Varying a nanobody against a PPM-type phosphatase domain-containing protein

Our target is a PPM-type phosphatase domain-containing protein: MFINKIGMEHLETGMNCQDYGYPEAYCPIVCDGCSQGKHSEVGAKLYCYLVGNCHMTREKAFVKMLNLFGDSPKTLKDYLGFTILELMTTADDFIVHYCGDGYIILEDNEGNVTFEELSDGEFPKYYIYNYIDGEYLSHYKDGVSFSQKSYPTSKYKKVGIASDGLRYILQADEELKQEFINCLKSGNELKTKLFINRNHKIFKDDVTIVF

We start from this nanobody, with each chain numbered sequentially: EVQLLESGGGLVQPGGSLRLSCAASGFNLKFNSMSWVRQAPGKGPEWVSGIDAKNGKTYYADSVQGRFTISRDNSKNTLYLQMNSLRAEDTAVYYCARAYYDEDSDYPDRFEVYSRGQGTLVTVSS

In silico complex, binder last:
């Protein structure tokens, strides 16, 4: 299931959706763009193409993007200020590599759905800070690296990743949250999109889900 | 703004030595793989040496192996190239560069330069 929906705040102001998702079953990716960046979804799309389709390492992909966008800190913030969540499935584990915040969606073998919040510090954490000086670089004296969480396939039948905009439905009343969980469990992408549209006032920020 | 400023070039006799320096600003050398690239008059660019950001591992072109030493001082954000036993064929403009080094790649794109300075001229002549 793939969801990429513009948040109400961006819709009301005429701004772009700054999230992007790469729903490829082999290596799903979710990116959440900097609110101050104007084109972070463009950079995220290119990152996903280079890593997902071209099988580049993260380092090689960022080098290619730096060649395209140049060394200007303003341009790099506009295009390359995004968080990254990556899901890899092996025979034994679901492995999430992440740089920044977001959510992991967990469905156990009994069909119970839970959400795990990924928090990677108090300040924005963008991989681009390894290549240019940034506003928050003083908090990352050892550079910016990916964190990892693993979930055994013996305990979980399905694992998904989502951008931080998921927080708003998770903070809603329990009946509405459970209706959303039922949409996710159904695997019905259209049903889930319709639920989000009917409840657009809840979804204040952009939301991207690969489940 | 990212800047790389090379210095230490000059005229030297065959068998002599020079030390090139590169002052980096706008990024942290500690997190960036670095290279020296040279361009002889009328020729294309030639990769000379590189240093990996994470582990400090050094790499050299066959033409300079055993004669040149790349190093860095992360506290000064400065890259160095010590050049010994210089030969006439080492005459070139030397550029400090940020470059991706794919140690698993054989050819053609083992190195990709994405930042470089203005260069410093080294002339090896009797």
């Amino acid at each position: 299931m793939f969801i990429n929906k513009i948040g109400m705040e961006h819709l009301e102001t005429g701004m772009n959706c700054q999230d992007y998702g790469y729903p490829e079953a082999y290596c799903p990716i979710v990116c959440d763009g900097c609110s101050q960046g104007k084109h972070s979804e463009v950079g995220a799309k290119l990152y996903c193409y280079l890593v997902g389709n071209c099988h580049m390492t993260r380092e090689k992909a960022f080098v290619k993007m730096l060649n395209l966008f140049g060394d200007s800190p303003k341009t790099l913030k506009d295009y390359l200020g995004f968080t990254i969540l990556e899901l890899m499935t092996t025979a034994d584990d679901f492995i999430v590599h992440y740089c920044g915040d977001g959510y992991i969606i967990l469905e156990d073998n009994e069909g119970n759905v839970t959400f795990e919040e990924l928090s990677d510090g108090e300040f924005p954490k963008y991989y681009i800070y390894n290549y240019i000086d940034g506003e928050y670089l003083s908090h990352y004296k050892d550079g910016v690296s990916f964190s990892q969480k693993s979930y055994p396939t013996s305990k979980y039948k399905k694992v998904g990743i989502a951008s931080d905009g998921l927080r708003y439905i998770l903070q809603a009343d329990e009946e509405l949250k459970q209706e959303f969980i039922n949409c996710l469990k159904s695997g019905n992408e259209l049903k889930t999109k319709l639920f989000i549209n009917r409840n657009h006032k809840i979804f204040k920020d952009d939301v991207t889900i690969v489940f | 703004e990212v800047q790389l400023l090379e210095s230490g070039g000059g005229l030297v006799q065959p068998g002599g030595s020079l030390r090139l320096s590169c002052a980096a600003s706008g990024f942290n050398l500690k997190f960036n793989s670095m290279s020296w690239v040279r361009q002889a008059p009328g020729k294309g660019p030639e990769w000379v040496s590189g240093i990996d950001a994470k582990n400090g591992k050094t790499y050299y072109a066959d033409s300079v192996q055993g004669r040149f030493t790349i190093s860095r001082d992360n506290s000064k954000n400065t890259l160095y190239l010590q050049m010994n036993s210089l030969r006439a064929e080492d005459t070139a403009v030397y550029y400090c560069a940020r470059a991706y080094y794919d140690e698993d790649s054989d050819y053609p794109d083992r190195f990709e330069v994405y930042s470089r300075g203005q260069g410093t001229l080294v002339t090896v002549s009797s």

Every structure and every effect on binding here is predicted by computation, and none is measured in a laboratory.

We begin with N28R/N32L in CDR1, and it ranks better than the starting design. The binder's Asn28 only grazes target Asp133, whereas the longer Arg28 lies against target Leu137. At position 32, a hydrogen bond to the backbone of target Asn130 gives way to leucine packing against target Tyr131, whose ring plausibly suits a nonpolar neighbor. Binder Lys30 and Phe31 also pick up contacts with target Lys141. We cannot divide the credit, and both substitutions go into the template, our best design so far.

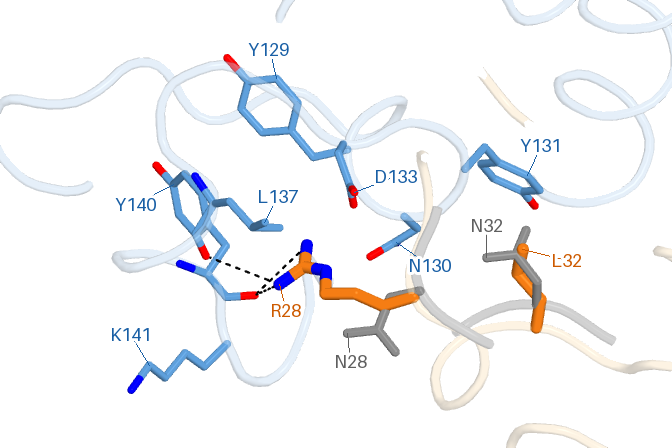
N28R/N32L, with old side chains in gray, new ones in orange, and target residues including Tyr131, Asp133 and Leu137 in blue. Here and below, any dashes link polar atoms that lie close in one sampled model; only those that persist from model to model count as bonds in the text.

Next, L32F/Y114N scores far below the template. In the template, Leu32 and the CDR3 residue Tyr114 both touch target Tyr131, and Tyr114 also covers target Val63 and Leu66. The model cannot place the variant reliably, so we have no new contacts to read. Asparagine is probably too small and polar for that patch, and phenylalanine may crowd it.

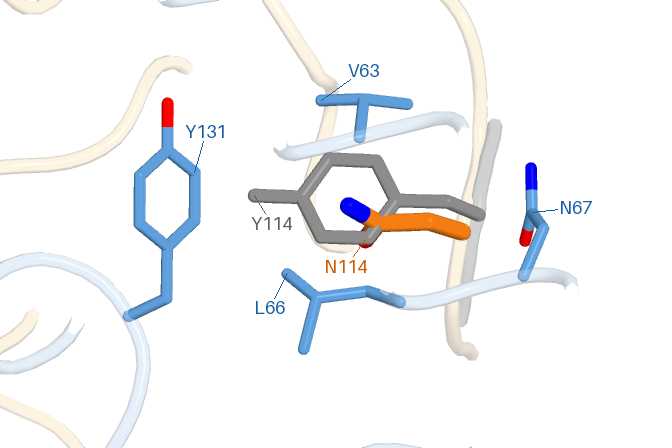
Y114N, overlaid on the template's pose beside target Val63, Leu66 and Tyr131.

With R28N/F31Y/L32S, predicted binding is much weaker. No dependable complex emerges. The replaced residues meet the target at Leu137, the Lys141 to Gly143 loop and Tyr131, respectively. Returning short polar side chains to positions 28 and 32 probably undoes the earlier gain, whatever the added hydroxyl at 31 does.

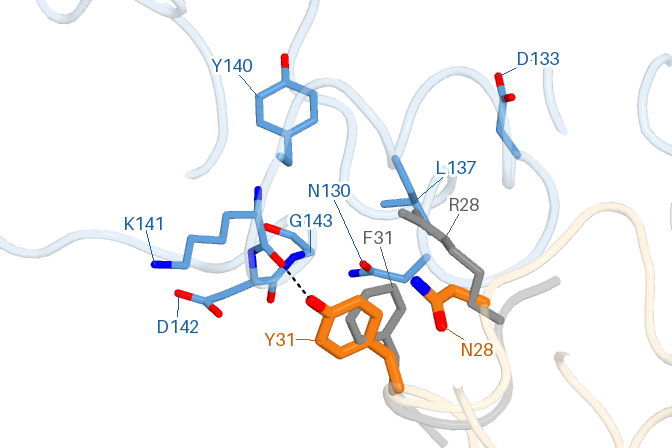
R28N and F31Y near target Leu137, Lys141, Asp142 and Gly143.

In CDR3, R98E/Y100L ranks far worse. The template's Arg98 donates a hydrogen bond to the backbone of target Tyr131, while its Tyr100 rests on target Glu59, Lys60 and Val63. The variant's position is uncertain, but glutamate cannot normally donate that bond, and leucine offers the target helix less surface.

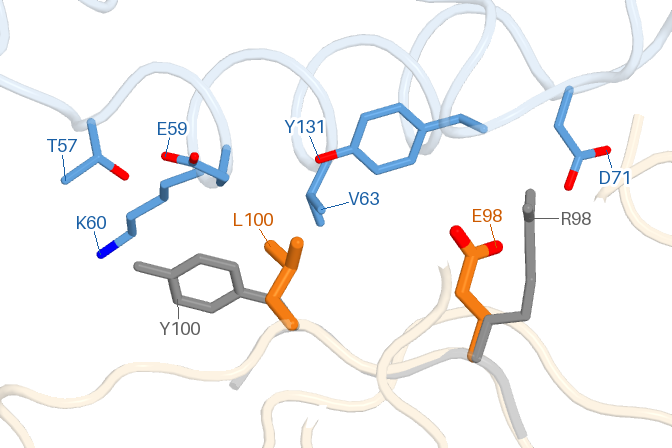
R98E/Y100L on the template's pose, with target Glu59, Lys60, Val63 and Tyr131.

F27Y/F31D is much less likely to bind, by the model, which finds no convincing way to dock it. Binder Phe27 bonds to target Asp133 through its backbone, which tells us little about tyrosine there. Aspartate at 31, however, would replace a ring lying against target Asp142 with a like charge, so repulsion is a reasonable guess.

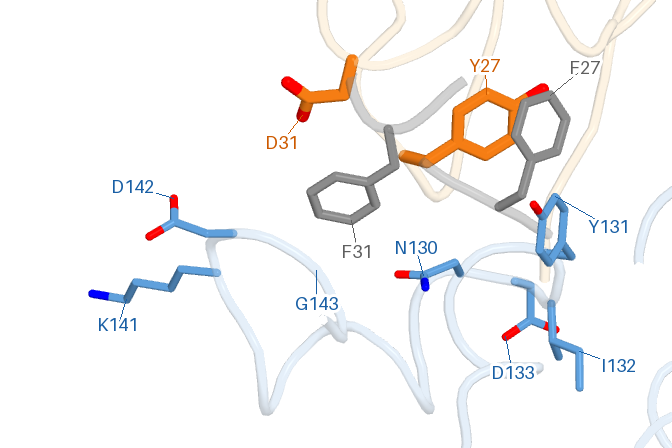
F27Y/F31D alongside target Asp133, Lys141 and Asp142.

Now take F31L/D52Y/N55D, which scores above the template. Leu31 keeps the phenylalanine's contacts with target Asp142 and Gly143 but leaves Lys141. Meanwhile, binder Arg28 gains hydrogen bonds to the target backbone at Tyr129 and Lys141, so perhaps the smaller leucine gives it room to settle. Binder Glu1 also comes near the like charge of target Asp71, which is unlikely to help. The CDR2 positions 52 and 55 make no lasting target contact before or after, though they could act indirectly. All three substitutions join the template.

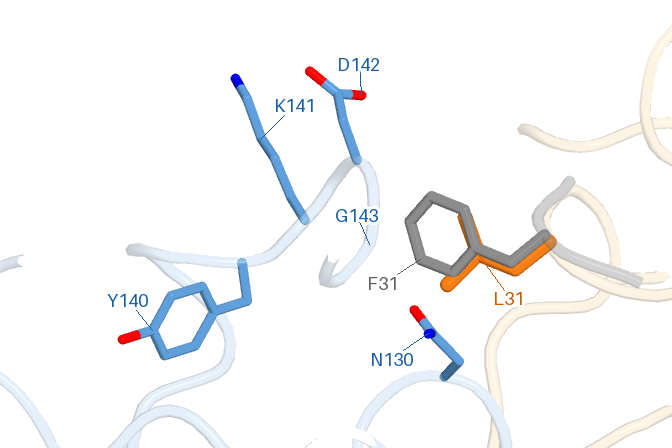
F31L beside target Lys141, Asp142 and Gly143.

Against this new template, F27L/R28L/Y114L ranks far worse. The variant has no trustworthy placement, so consider what Arg28 now does. It bonds to the target backbone at Tyr129, Tyr140 and Lys141, forms a salt bridge with Asp133, and lies along Leu137 and Lys141. A leucine side chain can supply none of those polar interactions. Losing the rings at binder positions 27 and 114 may add to the cost.

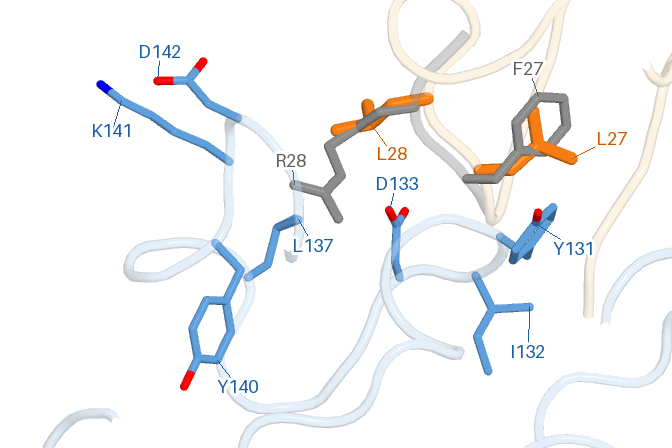
F27L and R28L, superimposed on the template's pose near target Asp133, Leu137 and Lys141.

Predicted binding is also far weaker for G26R/R98L. The template's Gly26 pairs backbone to backbone with target Asp133, and its Arg98 bonds to the backbone of target Tyr131. With no reliable structure for the variant, we can only infer that leucine forfeits the arginine's bond, while a large charged residue at 26 may disturb the loop.

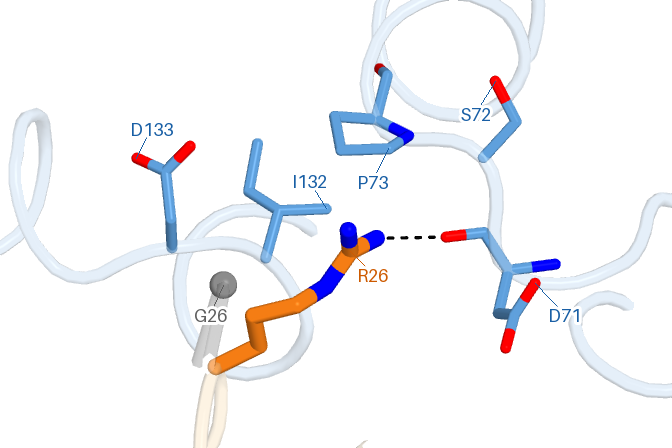
G26R with target Asp71, Pro73 and Asp133.

G26Y/Y100N scores below the template. Tyr26 retains the backbone bond to target Asp133, so that bond does not require glycine. Asn100 touches only target Val63, giving up the tyrosine's contacts with Glu59 and Lys60. Reduced coverage of that helix is a likely cost, and the variant falls behind even though binder Arg98 gains a salt bridge with target Asp71.

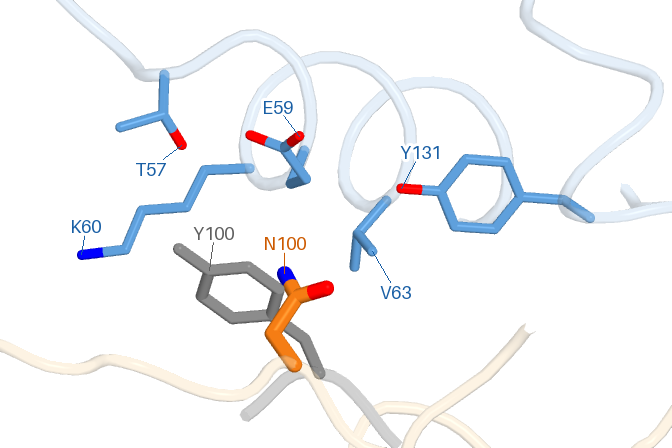
Y100N next to target Glu59, Lys60 and Val63.

By the model, L32S/K54E is less likely to bind. Ser32 loses the leucine's hold on target Tyr131, and binder Tyr114 loses contact with that ring too, suggesting that these residues pack as a group. The salt bridge from binder Asp102 to target Lys60 also disappears. Position 54 has no consistent target contact in either form, although its charge reversal could still matter.

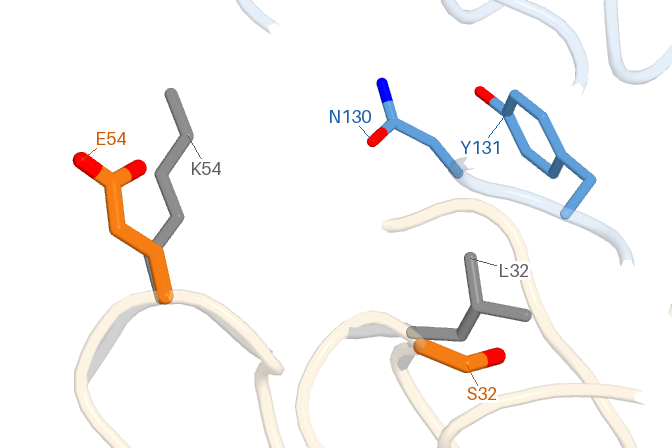
L32S/K54E, shown with target Asn130 and Tyr131.

F27K/R28N/V113I ranks far worse, and the model settles on no clear binding arrangement. Asparagine is probably too short to reproduce Arg28's network on the target loop, and it has no charge to pair with target Asp133. Lysine at 27 might unsettle CDR1 as well. Binder Val113 has no regular partner on the target, so contacts say nothing about that substitution.

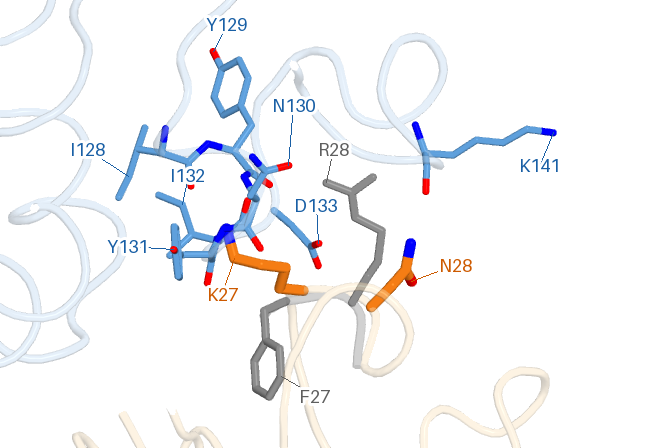
F27K and R28N, placed on the template's pose by target Tyr129, Asp133 and Lys141.

For R28G/R98L, predicted binding is much weaker. Both arginines donate hydrogen bonds to the target backbone in the template, and neither replacement has a side chain able to do so. That may be why the model cannot orient this variant with any certainty.

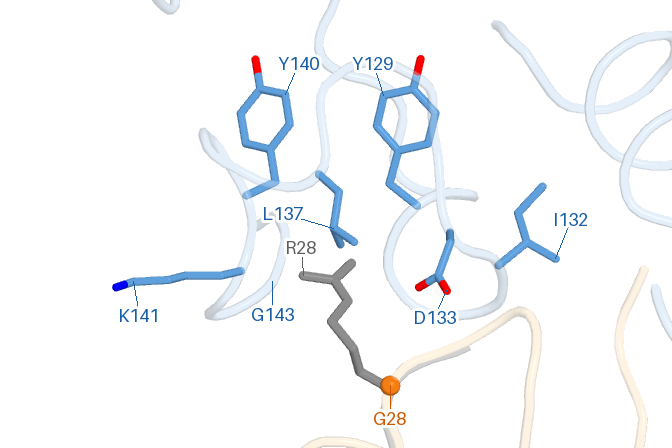
R28G on the template's pose, among target Tyr129, Asp133, Tyr140 and Lys141.

F27M/L31T/Y114F scores far below the template. Met27 keeps the backbone bond to target Asp133. Thr31 leaves target Asp142 and Gly143 to touch Asn130 and bond to its backbone. Phe114 holds target Val63 and Tyr131 but loses Leu66. Binder Arg98 gains a salt bridge to target Asp71, while binder Asp102 loses its bridge to target Lys60. Several small losses may add up, but the contacts do not fully explain so large a drop.

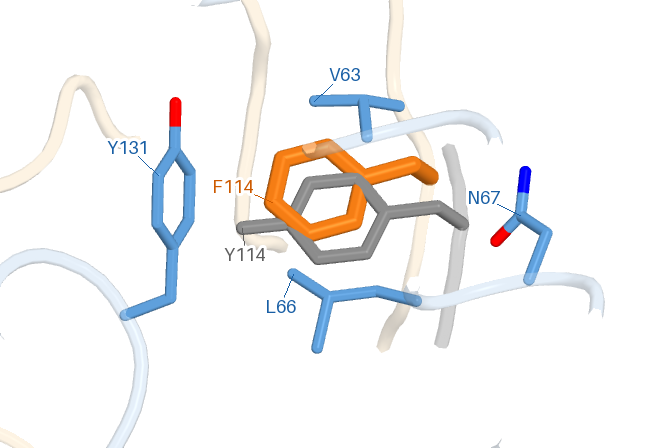
Y114F beside target Val63, Leu66 and Tyr131.

The model makes L31H/Y100V much less likely to bind. His31 keeps the leucine's contacts, adds target Asn130 and bonds to the backbone of Gly143. Yet binder Arg28 loses its bonds to target Tyr129 and Tyr140, and Val100, unlike tyrosine, misses target Lys60. Extra contacts at one position may thus come at a neighbor's expense, though the smaller residue at 100 could be equally responsible.

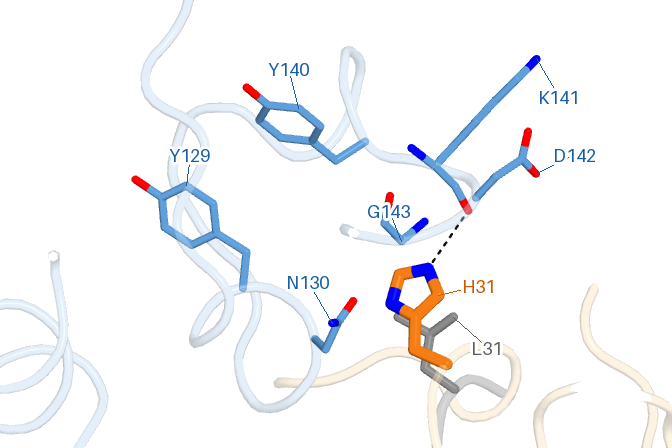
L31H with target Asn130, Asp142 and Gly143.

L31R/E112W/Y114K ranks far worse and yields no credible complex. The template's Glu112 only brushes target Asn67, so tryptophan displaces little but adds bulk. Arg31 might look like a partner for target Asp142, which Leu31 touches, but we have no evidence that they pair. Lys114 would put a charge against target Val63, Leu66 and Tyr131, probably a poor match.

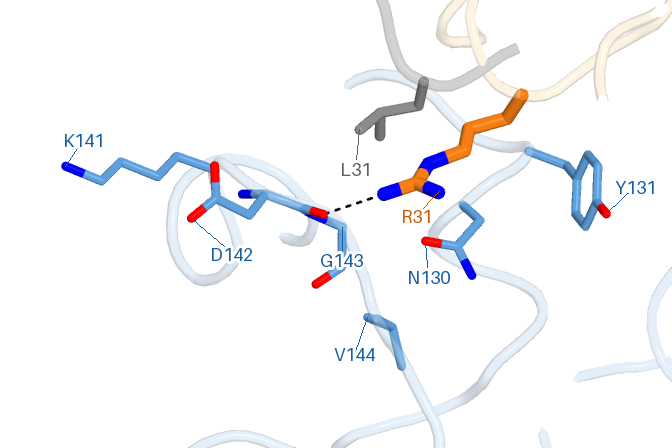
L31R near target Lys141, Asp142 and Gly143.

With L31F/L32S/A99S, predicted binding is far weaker. Phe31 touches target Asp142 and Gly143 as leucine does, but Ser32 lets go of target Tyr131. Position 99 makes no persistent contact either way. Binder Phe27 and Arg28 also lose hydrogen bonds to target Asp133 and Tyr129, respectively, which suggests that CDR1 as a whole sits less well.

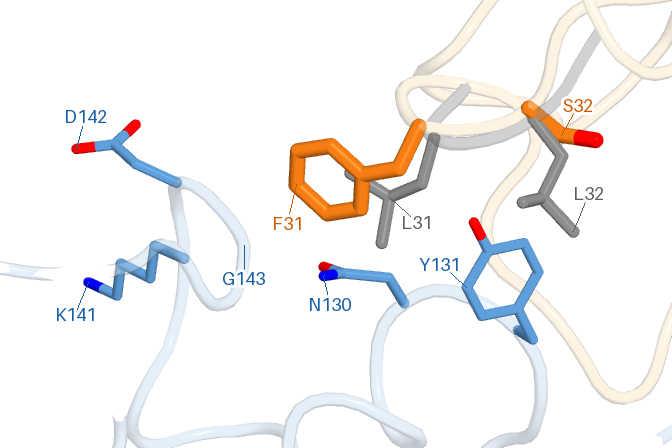
L31F and L32S alongside target Tyr131, Asp142 and Gly143.

F27W/R28D/R98F scores far below the template, with its docking left unresolved. Asp28 would face target Asp133 with a like charge where arginine forms a salt bridge. Phe98 cannot make the arginine's bond to the backbone of target Tyr131, and the bulk of Trp27 might shift its own backbone away from Asp133. Any of these could contribute.

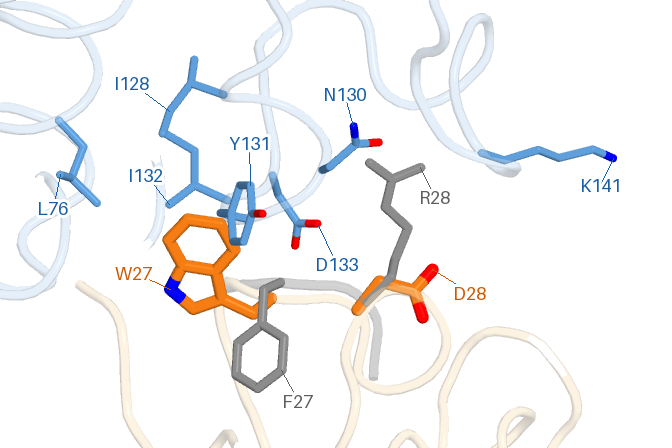
F27W and R28D, overlaid on the template's pose with target Tyr131, Asp133 and Lys141.

The best design overall carries N28R/F31L/N32L/D52Y/N55D. It ranks far better than the start, and the model is moderately confident in its interface.

Here is its sequence: EVQLLESGGGLVQPGGSLRLSCAASGFRLKLLSMSWVRQAPGKGPEWVSGIYAKDGKTYYADSVQGRFTISRDNSKNTLYLQMNSLRAEDTAVYYCARAYYDEDSDYPDRFEVYSRGQGTLVTVSS

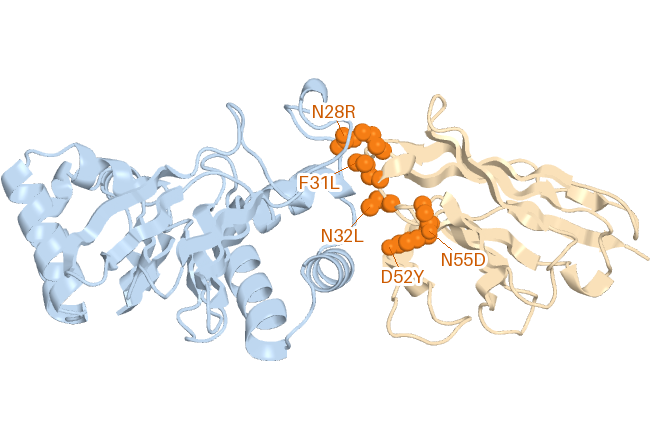
The whole final complex, with the target in pale blue, the binder in pale orange and side chains that differ from the start as orange spheres.

So what does this target want from a binder? Along its stretch from Tyr129 to Gly143, the predictions favor arginine at binder position 28, with the reach and charge to engage both the backbone and Asp133. They favor medium-sized nonpolar side chains nearby: Leu31 against target Asp142 and Gly143, and Leu32 against target Tyr131. The binder's backbone at 26 and 27 bonds to target Asp133, and its Lys30 pairs with target Asp142.

In CDR3, they favor Arg98 as a donor to the backbone of target Tyr131, and broad tyrosine rings at 100 and 114 over the target helix from Glu59 to Leu66, with binder Asp102 pairing with target Lys60. The value of the CDR2 substitutions remains unexplained.

The predictions disfavor replacing either arginine or Phe27, putting polar or charged side chains at 31 or 32, and shrinking either of those tyrosines. Because every variant combines substitutions, each of these preferences is an inference from the overall pattern.